The target is a VCBS domain-containing protein from Shewanella.

Target sequence: LAAGFSVDNSGWIYDIANSLVQFLAVGETITLSFDVTVDDGNGGTDTDTVTVTITGTNDAPVLSIDMSGAVTEDVDVVAGMLSDSGVLSFTDVDINDSHSVGSSYNGDVLWSGGALDQATQDALAAGFSVDNSGWSYDIANSLVQFLAVGETITLSFDVTVDDGNGGTDTDTVTVTITGTNDAPVLSID

Starting nanobody, numbered sequentially along the chain, as is the target: ELQLVESGGGLVQAGGSLTVSCAASGRTSGIHAMAWSRQAPGKERELVAGILRDGFTFYADTVKGRFTISRDNAKNTLYLQMNSLKPEDTAMYYCAAIAWRFWGRRGGEAYWGQGTQVTVSG

Structure prediction before any mutation:
Amino acid sequence: LAAGFSVDNSGWIYDIANSLVQFLAVGETITLSFDVTVDDGNGGTDTDTVTVTITGTNDAPVLSIDMSGAVTEDVDVVAGMLSDSGVLSFTDVDINDSHSVGSSYNGDVLWSGGALDQATQDALAAGFSVDNSGWSYDIANSLVQFLAVGETITLSFDVTVDDGNGGTDTDTVTVTITGTNDAPVLSID
Amino acid sequence: ELQLVESGGGLVQAGGSLTVSCAASGRTSGIHAMAWSRQAPGKERELVAGILRDGFTFYADTVKGRFTISRDNAKNTLYLQMNSLKPEDTAMYYCAAIAWRFWGRRGGEAYWGQGTQVTVSG
């Protein structure tokens, strides 16, 4: 650490590889003091102390998540529900951090076939949940029986990992709901 | 191993009330939805009510306003309060839990109880 200090006639610099100080937690410091002596050439010297403080920072966590979900009306129905899920993981070089994971609906539900009433929008948005290991999306199959073949509903959710120290990372999960034909269509055209 | 056990079924007069319950045991931490379904003789099993991890509830149209689903997380127990019962509500009532699939597989896996019979006489 001392080798990073240098002085010339114009002043001083301190320069070290960031990797040398990565062991510092947030708010931990290393303080170095250097005495700088200037000789005026007339037999006089003057000494001043330069103090360098290195402060640890919080490296934000890095989130990895399955960013898309998909359910299809009447397909893979489990206990009357359509379900999808994804894994998430995160890394944080600051091993002392405690992490929490949350989600926020983006208010962006869109049906390709038209407008949805508010109760349907709320029910579709309520299907998303998350914990430290993953997310799930669960809706009643009956909620989406109105979808025609090839129609979709999309909505998205921001998932945020928070290290409790001001570091966060956020990714968006987009859920697509696809309609099918609920009954045979008799067409004699 | 996740296990579900229903209880509280029985015979009740039309217009009466009954509560059925479902105790969950074993690996309950992976559950992200729970539901009640029912199956009347000669009919397919139908979803009656569900509750999601965040507490959001939903109901089949045939029971809205009469049935209430609830959950006690401390006891790992799911309830269905059934009021204003009709003979058409006669069925075997099954508890279901939808849980994470093992090994990172997508979607949910259903776990079922053995059922509790509800019979509504007119």

All structures and outcomes here are computed predictions, and none has been confirmed by experiment.

## Design 1

Problem: Binder R53, in CDR2, hydrogen-bonds to target S129 and S136 and forms a salt bridge with D131. What does R53→A do?

Solution: The design is predicted to bind worse. Alanine only grazes target S129, and the missing polar bonds probably explain the loss. The starting nanobody remains the working design.

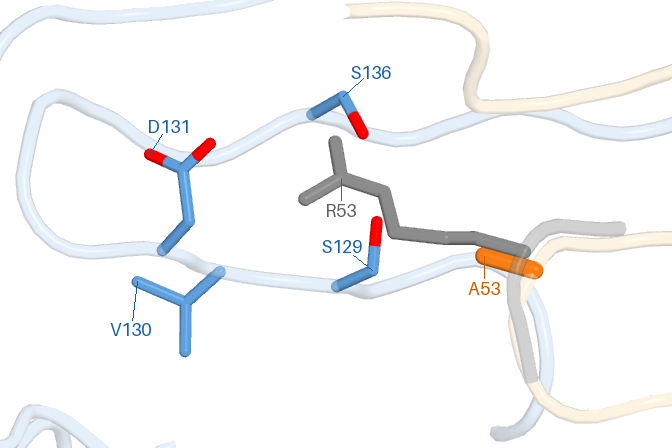
R53→A is shown with the old side chain gray, the new one orange, and target S129, D131 and S136 blue. The close-ups each come from a single predicted structure, whose polar contacts are dashed; the text counts only contacts that most of the models share.

## Design 2

Problem: Binder A33 in CDR1 rests against target D138, and binder I98 in CDR3 against target V78, A79 and M81. What follows from A33→S with I98→K?

Solution: The pair is predicted to diminish binding greatly, and no reliable complex emerges. A charged lysine on a hydrophobic patch is a plausible cause, but neither substitution is tested alone.

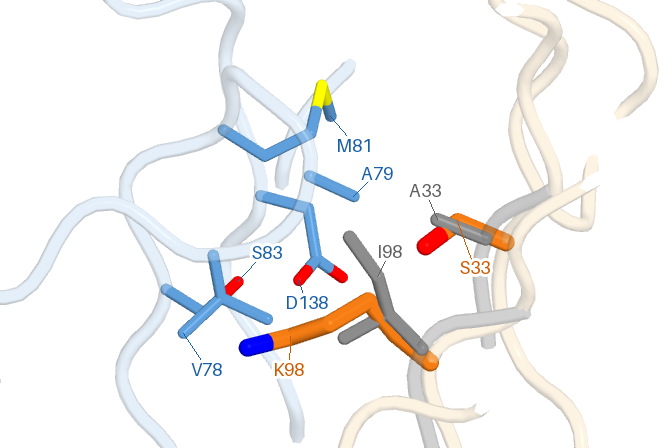
A33→S and I98→K are overlaid on the working design's pose near target V78, M81 and D138.

## Design 3

Problem: In the binder's CDR3, A96 lightly touches target A79, and R105 brushes target S85. How do A96→R and R105→G fare together?

Solution: This design is predicted to bind far worse, with no dependable placement on the target. Arginine may be too large for position 96, though the glycine could also loosen the loop.

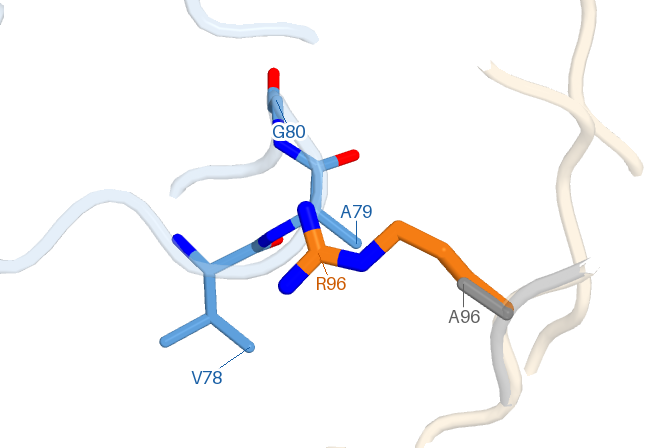
A96→R is overlaid on the working design's pose beside target V78, A79 and G80.

## Design 4

Problem: Binder R53 reaches target S129, D131 and S136. What happens when R53→F puts an aromatic ring there?

Solution: Predicted binding falls steeply, and the pose becomes uncertain. Like alanine, phenylalanine cannot make arginine's polar bonds, and its rigid bulk may add a further penalty.

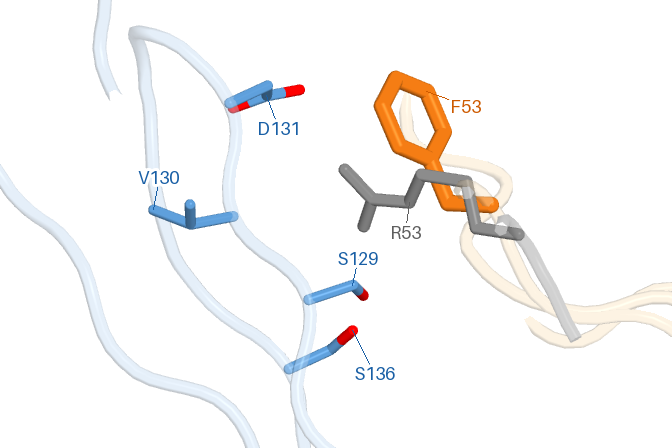
R53→F appears with target S129, V130, D131 and S136.

## Design 5

Problem: Binder R106, in CDR3, forms a salt bridge with target D84 and hydrogen-bonds to the backbone of S68 and S85. Binder A96 grazes target A79. What comes of A96→W with R106→I?

Solution: The design is predicted to bind far worse and has no trustworthy pose. Isoleucine cannot supply those polar bonds, and tryptophan may crowd its site, so either could be responsible.

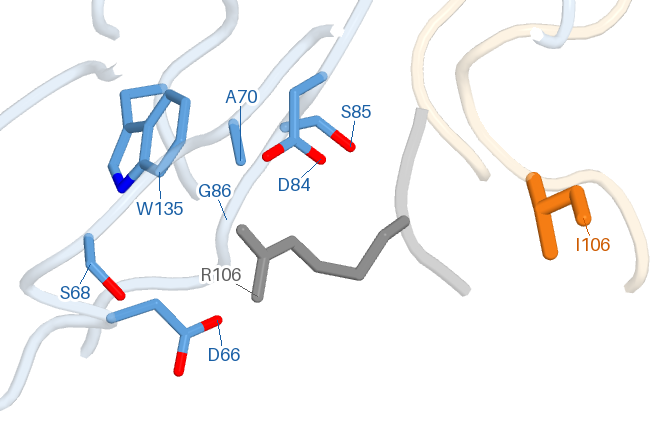
R106→I is overlaid on the working design's pose near target S68, D84 and S85.

## Design 6

Problem: Binder A96 makes only slight contact with target A79. What does A96→Y do alone?

Solution: It is predicted to diminish binding sharply, leaving no reliable complex. Arginine, tryptophan and tyrosine here all accompany large losses, which suggests room for only a small side chain.

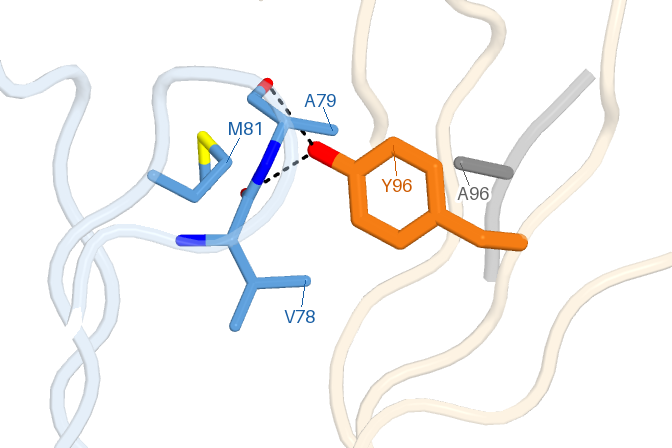
A96→Y is drawn beside target V78, A79 and M81.

## Design 7

Problem: Binder A110, in CDR3, brushes target V78 and A79. What is the effect of adding a hydroxyl through A110→S?

Solution: The nanobody is predicted to bind far worse and cannot be placed with confidence. A polar group may suit this hydrophobic spot poorly, although such light contacts hardly explain the size of the loss.

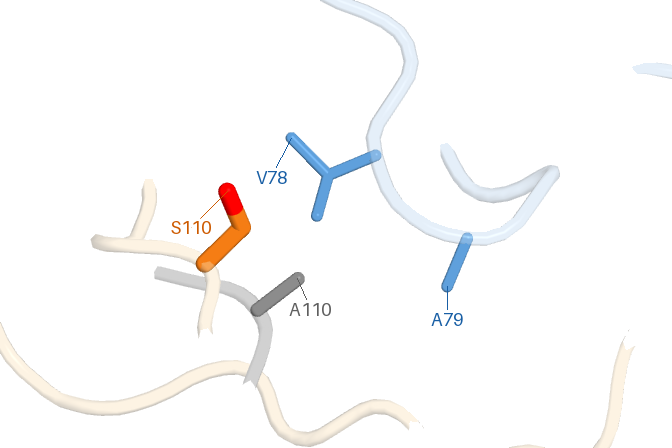
A110→S is shown next to target V78 and A79.

## Design 8

Problem: Binder D54, in CDR2, just reaches target A126. How does D54→N, which keeps the shape and removes the charge, affect binding?

Solution: It is predicted to boost binding and enters the working design. Binder N54 hydrogen-bonds to the backbone of target A126, while neighbouring R53 gains a bond to the backbone of target S129 and contact with V130. Shedding a negative charge beside an acidic target may be the main benefit.

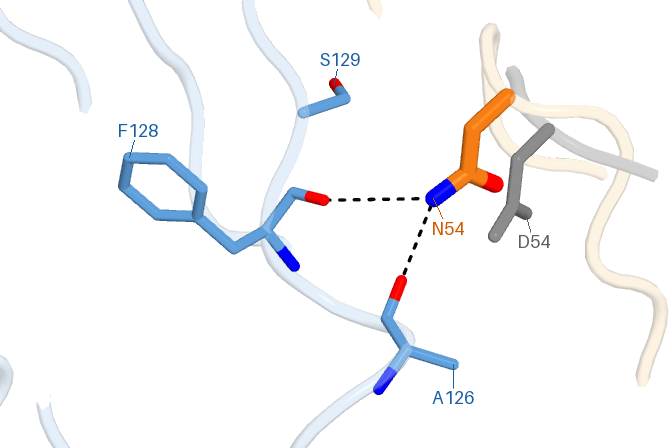
D54→N appears with target A126, F128 and S129.

## Design 9

Problem: Binder A33 now lies against target M81 and D138. What happens when A33→K brings a positive charge near that aspartate?

Solution: The design is predicted to bind far worse, with no convincing pose. The site is probably too tight for lysine, whatever the attraction between the charges.

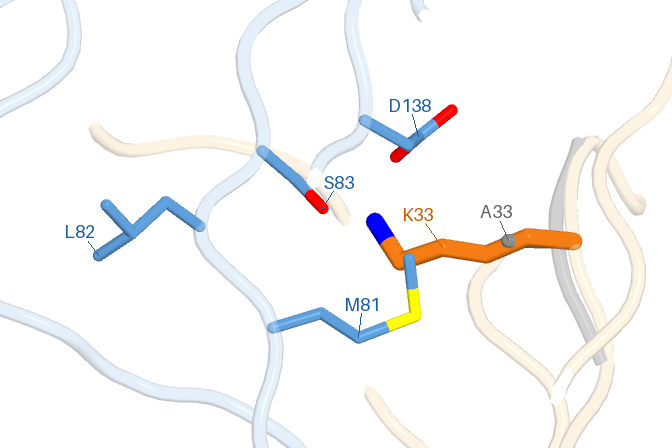
A33→K is overlaid on the working design's pose near target M81, S83 and D138.

## Design 10

Problem: Binder F56 in CDR2 covers A123 and A126 on a target helix. Binder G107 in CDR3 hydrogen-bonds through its backbone to target D84 and S85. How do F56→M and G107→S fare?

Solution: Together they are predicted to diminish binding greatly, and the complex is uncertain. The helix may favor a flat ring, or the loop may need glycine's backbone freedom; the two effects cannot be separated.

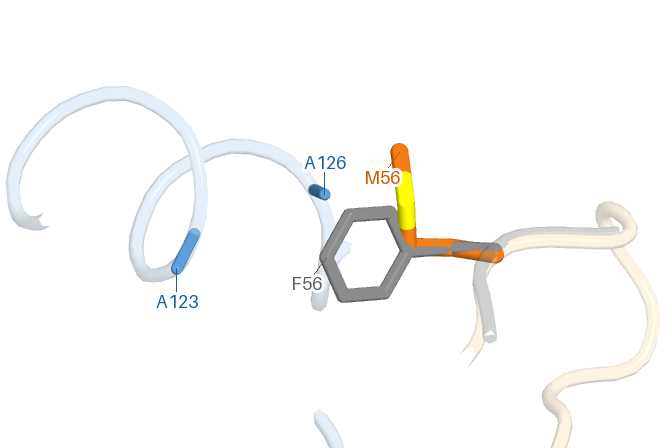
F56→M is drawn with target A123 and A126.

## Design 11

Problem: Binder L52, in CDR2, sits against target G127. What does shortening it through L52→A do?

Solution: This design is predicted to bind far worse and lacks a dependable pose. Leucine plausibly fills the space over the target's glycine, which alanine cannot span.

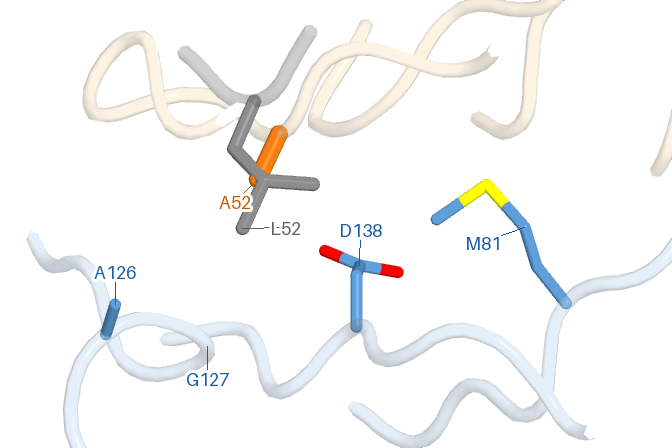
L52→A is shown among target M81, A126, G127 and D138.

## Design 12

Problem: Binder H32, in CDR1, lies against target S136 and D138 and hydrogen-bonds to the latter. What follows from H32→Q?

Solution: The substitution is predicted to diminish binding greatly. Glutamine keeps the hydrogen bond and the S136 contact, but neither it nor binder A33 packs against target D138. Binder R53 also loses its contacts with target V130 and the S129 backbone. The histidine ring may therefore help seat its neighbours.

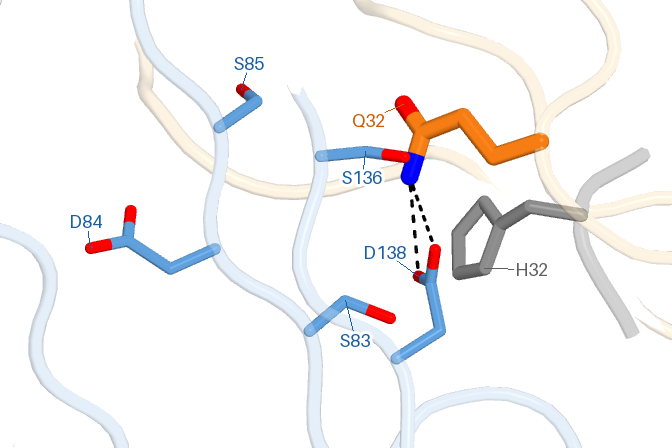
H32→Q appears with target S83, S85, S136 and D138.

## Design 13

Problem: Binder F102, in CDR3, makes no lasting contact with the target. What is the effect of F102→G?

Solution: The design is predicted to bind better and becomes the working design. Glycine has no consistent contact either, but binder I98 regains target A79, and binder R106 again rests against target S85. A more flexible loop may settle more easily, though the evidence is indirect.

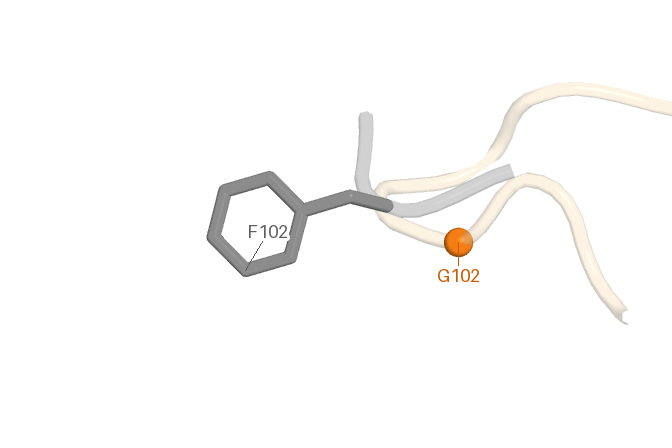
F102→G is shown with no target residue close enough to draw.

## Design 14

Problem: Binder N54 hydrogen-bonds to the backbone of target A126. What happens with the nonpolar substitution N54→V?

Solution: Predicted binding is about the same, so the working design keeps N54. Valine nestles against target A126 and S129, and binder L52 gains contacts while R53 loses some. Both neutral residues serve, suggesting that losing aspartate's charge matters more than the hydrogen bond.

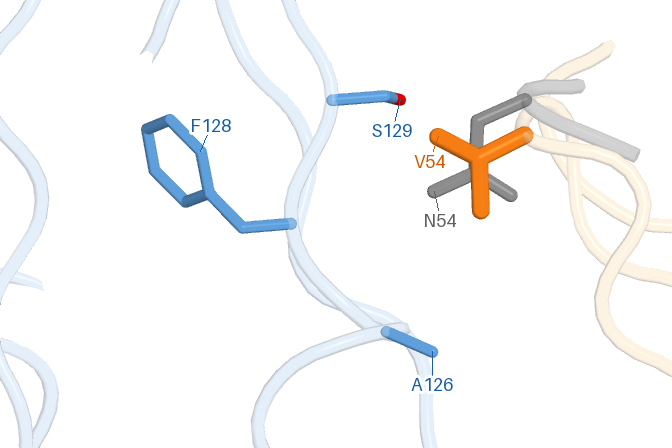
N54→V is drawn beside target A126, F128 and S129.

## Design 15

Problem: In the binder's CDR3, W100 lies across target S85, G134, W135 and S136, while G108 skims target V78 and S83. What do W100→S and G108→S do together?

Solution: They are predicted to boost binding, and both are carried forward. Binder S100 has no persistent contact, but S108 hydrogen-bonds to target S85. Packing also shifts elsewhere, with binder I98 trading target A79 for S83. The new bond, the reduced bulk or both may account for the gain.

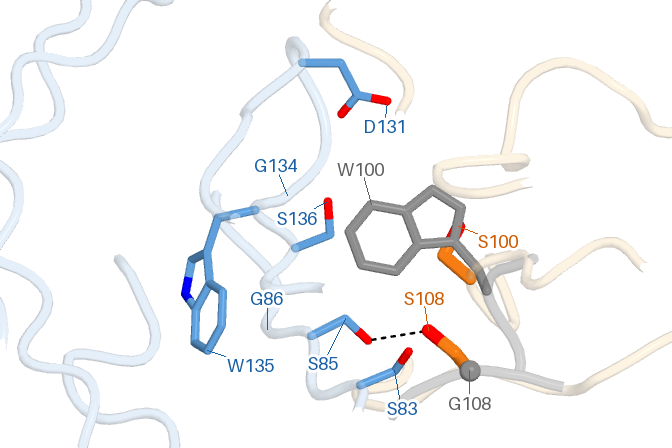
W100→S and G108→S appear with target S83, S85, G134, W135 and S136.

## Design 16

Problem: Binder I98 touches target V78, M81 and S83, whereas binder W103, also in CDR3, has no regular partner on the target. How do I98→V and W103→E fare?

Solution: Predicted binding is essentially unchanged, and neither substitution is kept. Valine retains only target V78, binder L47 loses target G80, and the glutamate finds no lasting contact. A smaller hydrophobic residue may suffice at 98, although the two effects could cancel.

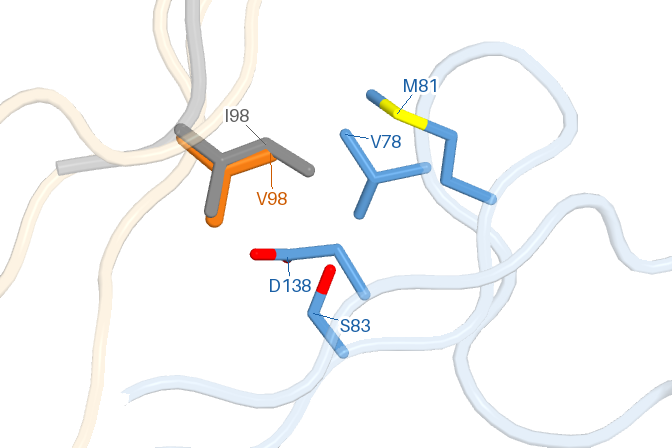
I98→V is shown near target V78, M81 and S83.

## What the target wants

The best design carries D54→N, W100→S, F102→G and G108→S, and is predicted to bind far better than the starting nanobody.

Its sequence: ELQLVESGGGLVQAGGSLTVSCAASGRTSGIHAMAWSRQAPGKERELVAGILRNGFTFYADTVKGRFTISRDNAKNTLYLQMNSLKPEDTAMYYCAAIASRGWGRRGSEAYWGQGTQVTVSG

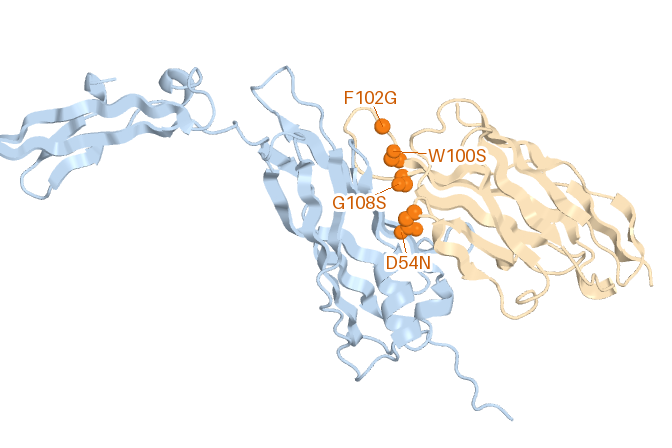
The whole complex is shown with the target pale blue, the binder pale orange, and side chains that differ from the start as orange spheres.

The predictions favor polar partners for the target's aspartates and serines: binder R53 at target S129, D131 and S136, and the ring of binder H32 at target S136 and D138. Binder R106, G107 and S108 bond to target D84 and S85, though each is varied only alongside another substitution.

Nonpolar packing completes the modelled interface. Binder L52 and F56 cover the target helix at A123, A126 and G127, while binder I98 and A110 meet the patch around target V78. Binder L47, F58 and W112 also make contacts but are untested.

The predictions also favor alanine at binder positions 33, 96 and 110, a neutral residue at 54, glycine at 102, and serines at 100 and 108 as a pair. They argue against bulk at 33 or 96, a hydroxyl at 110, a negative charge at 54, shortening L52, and replacing H32 or R53.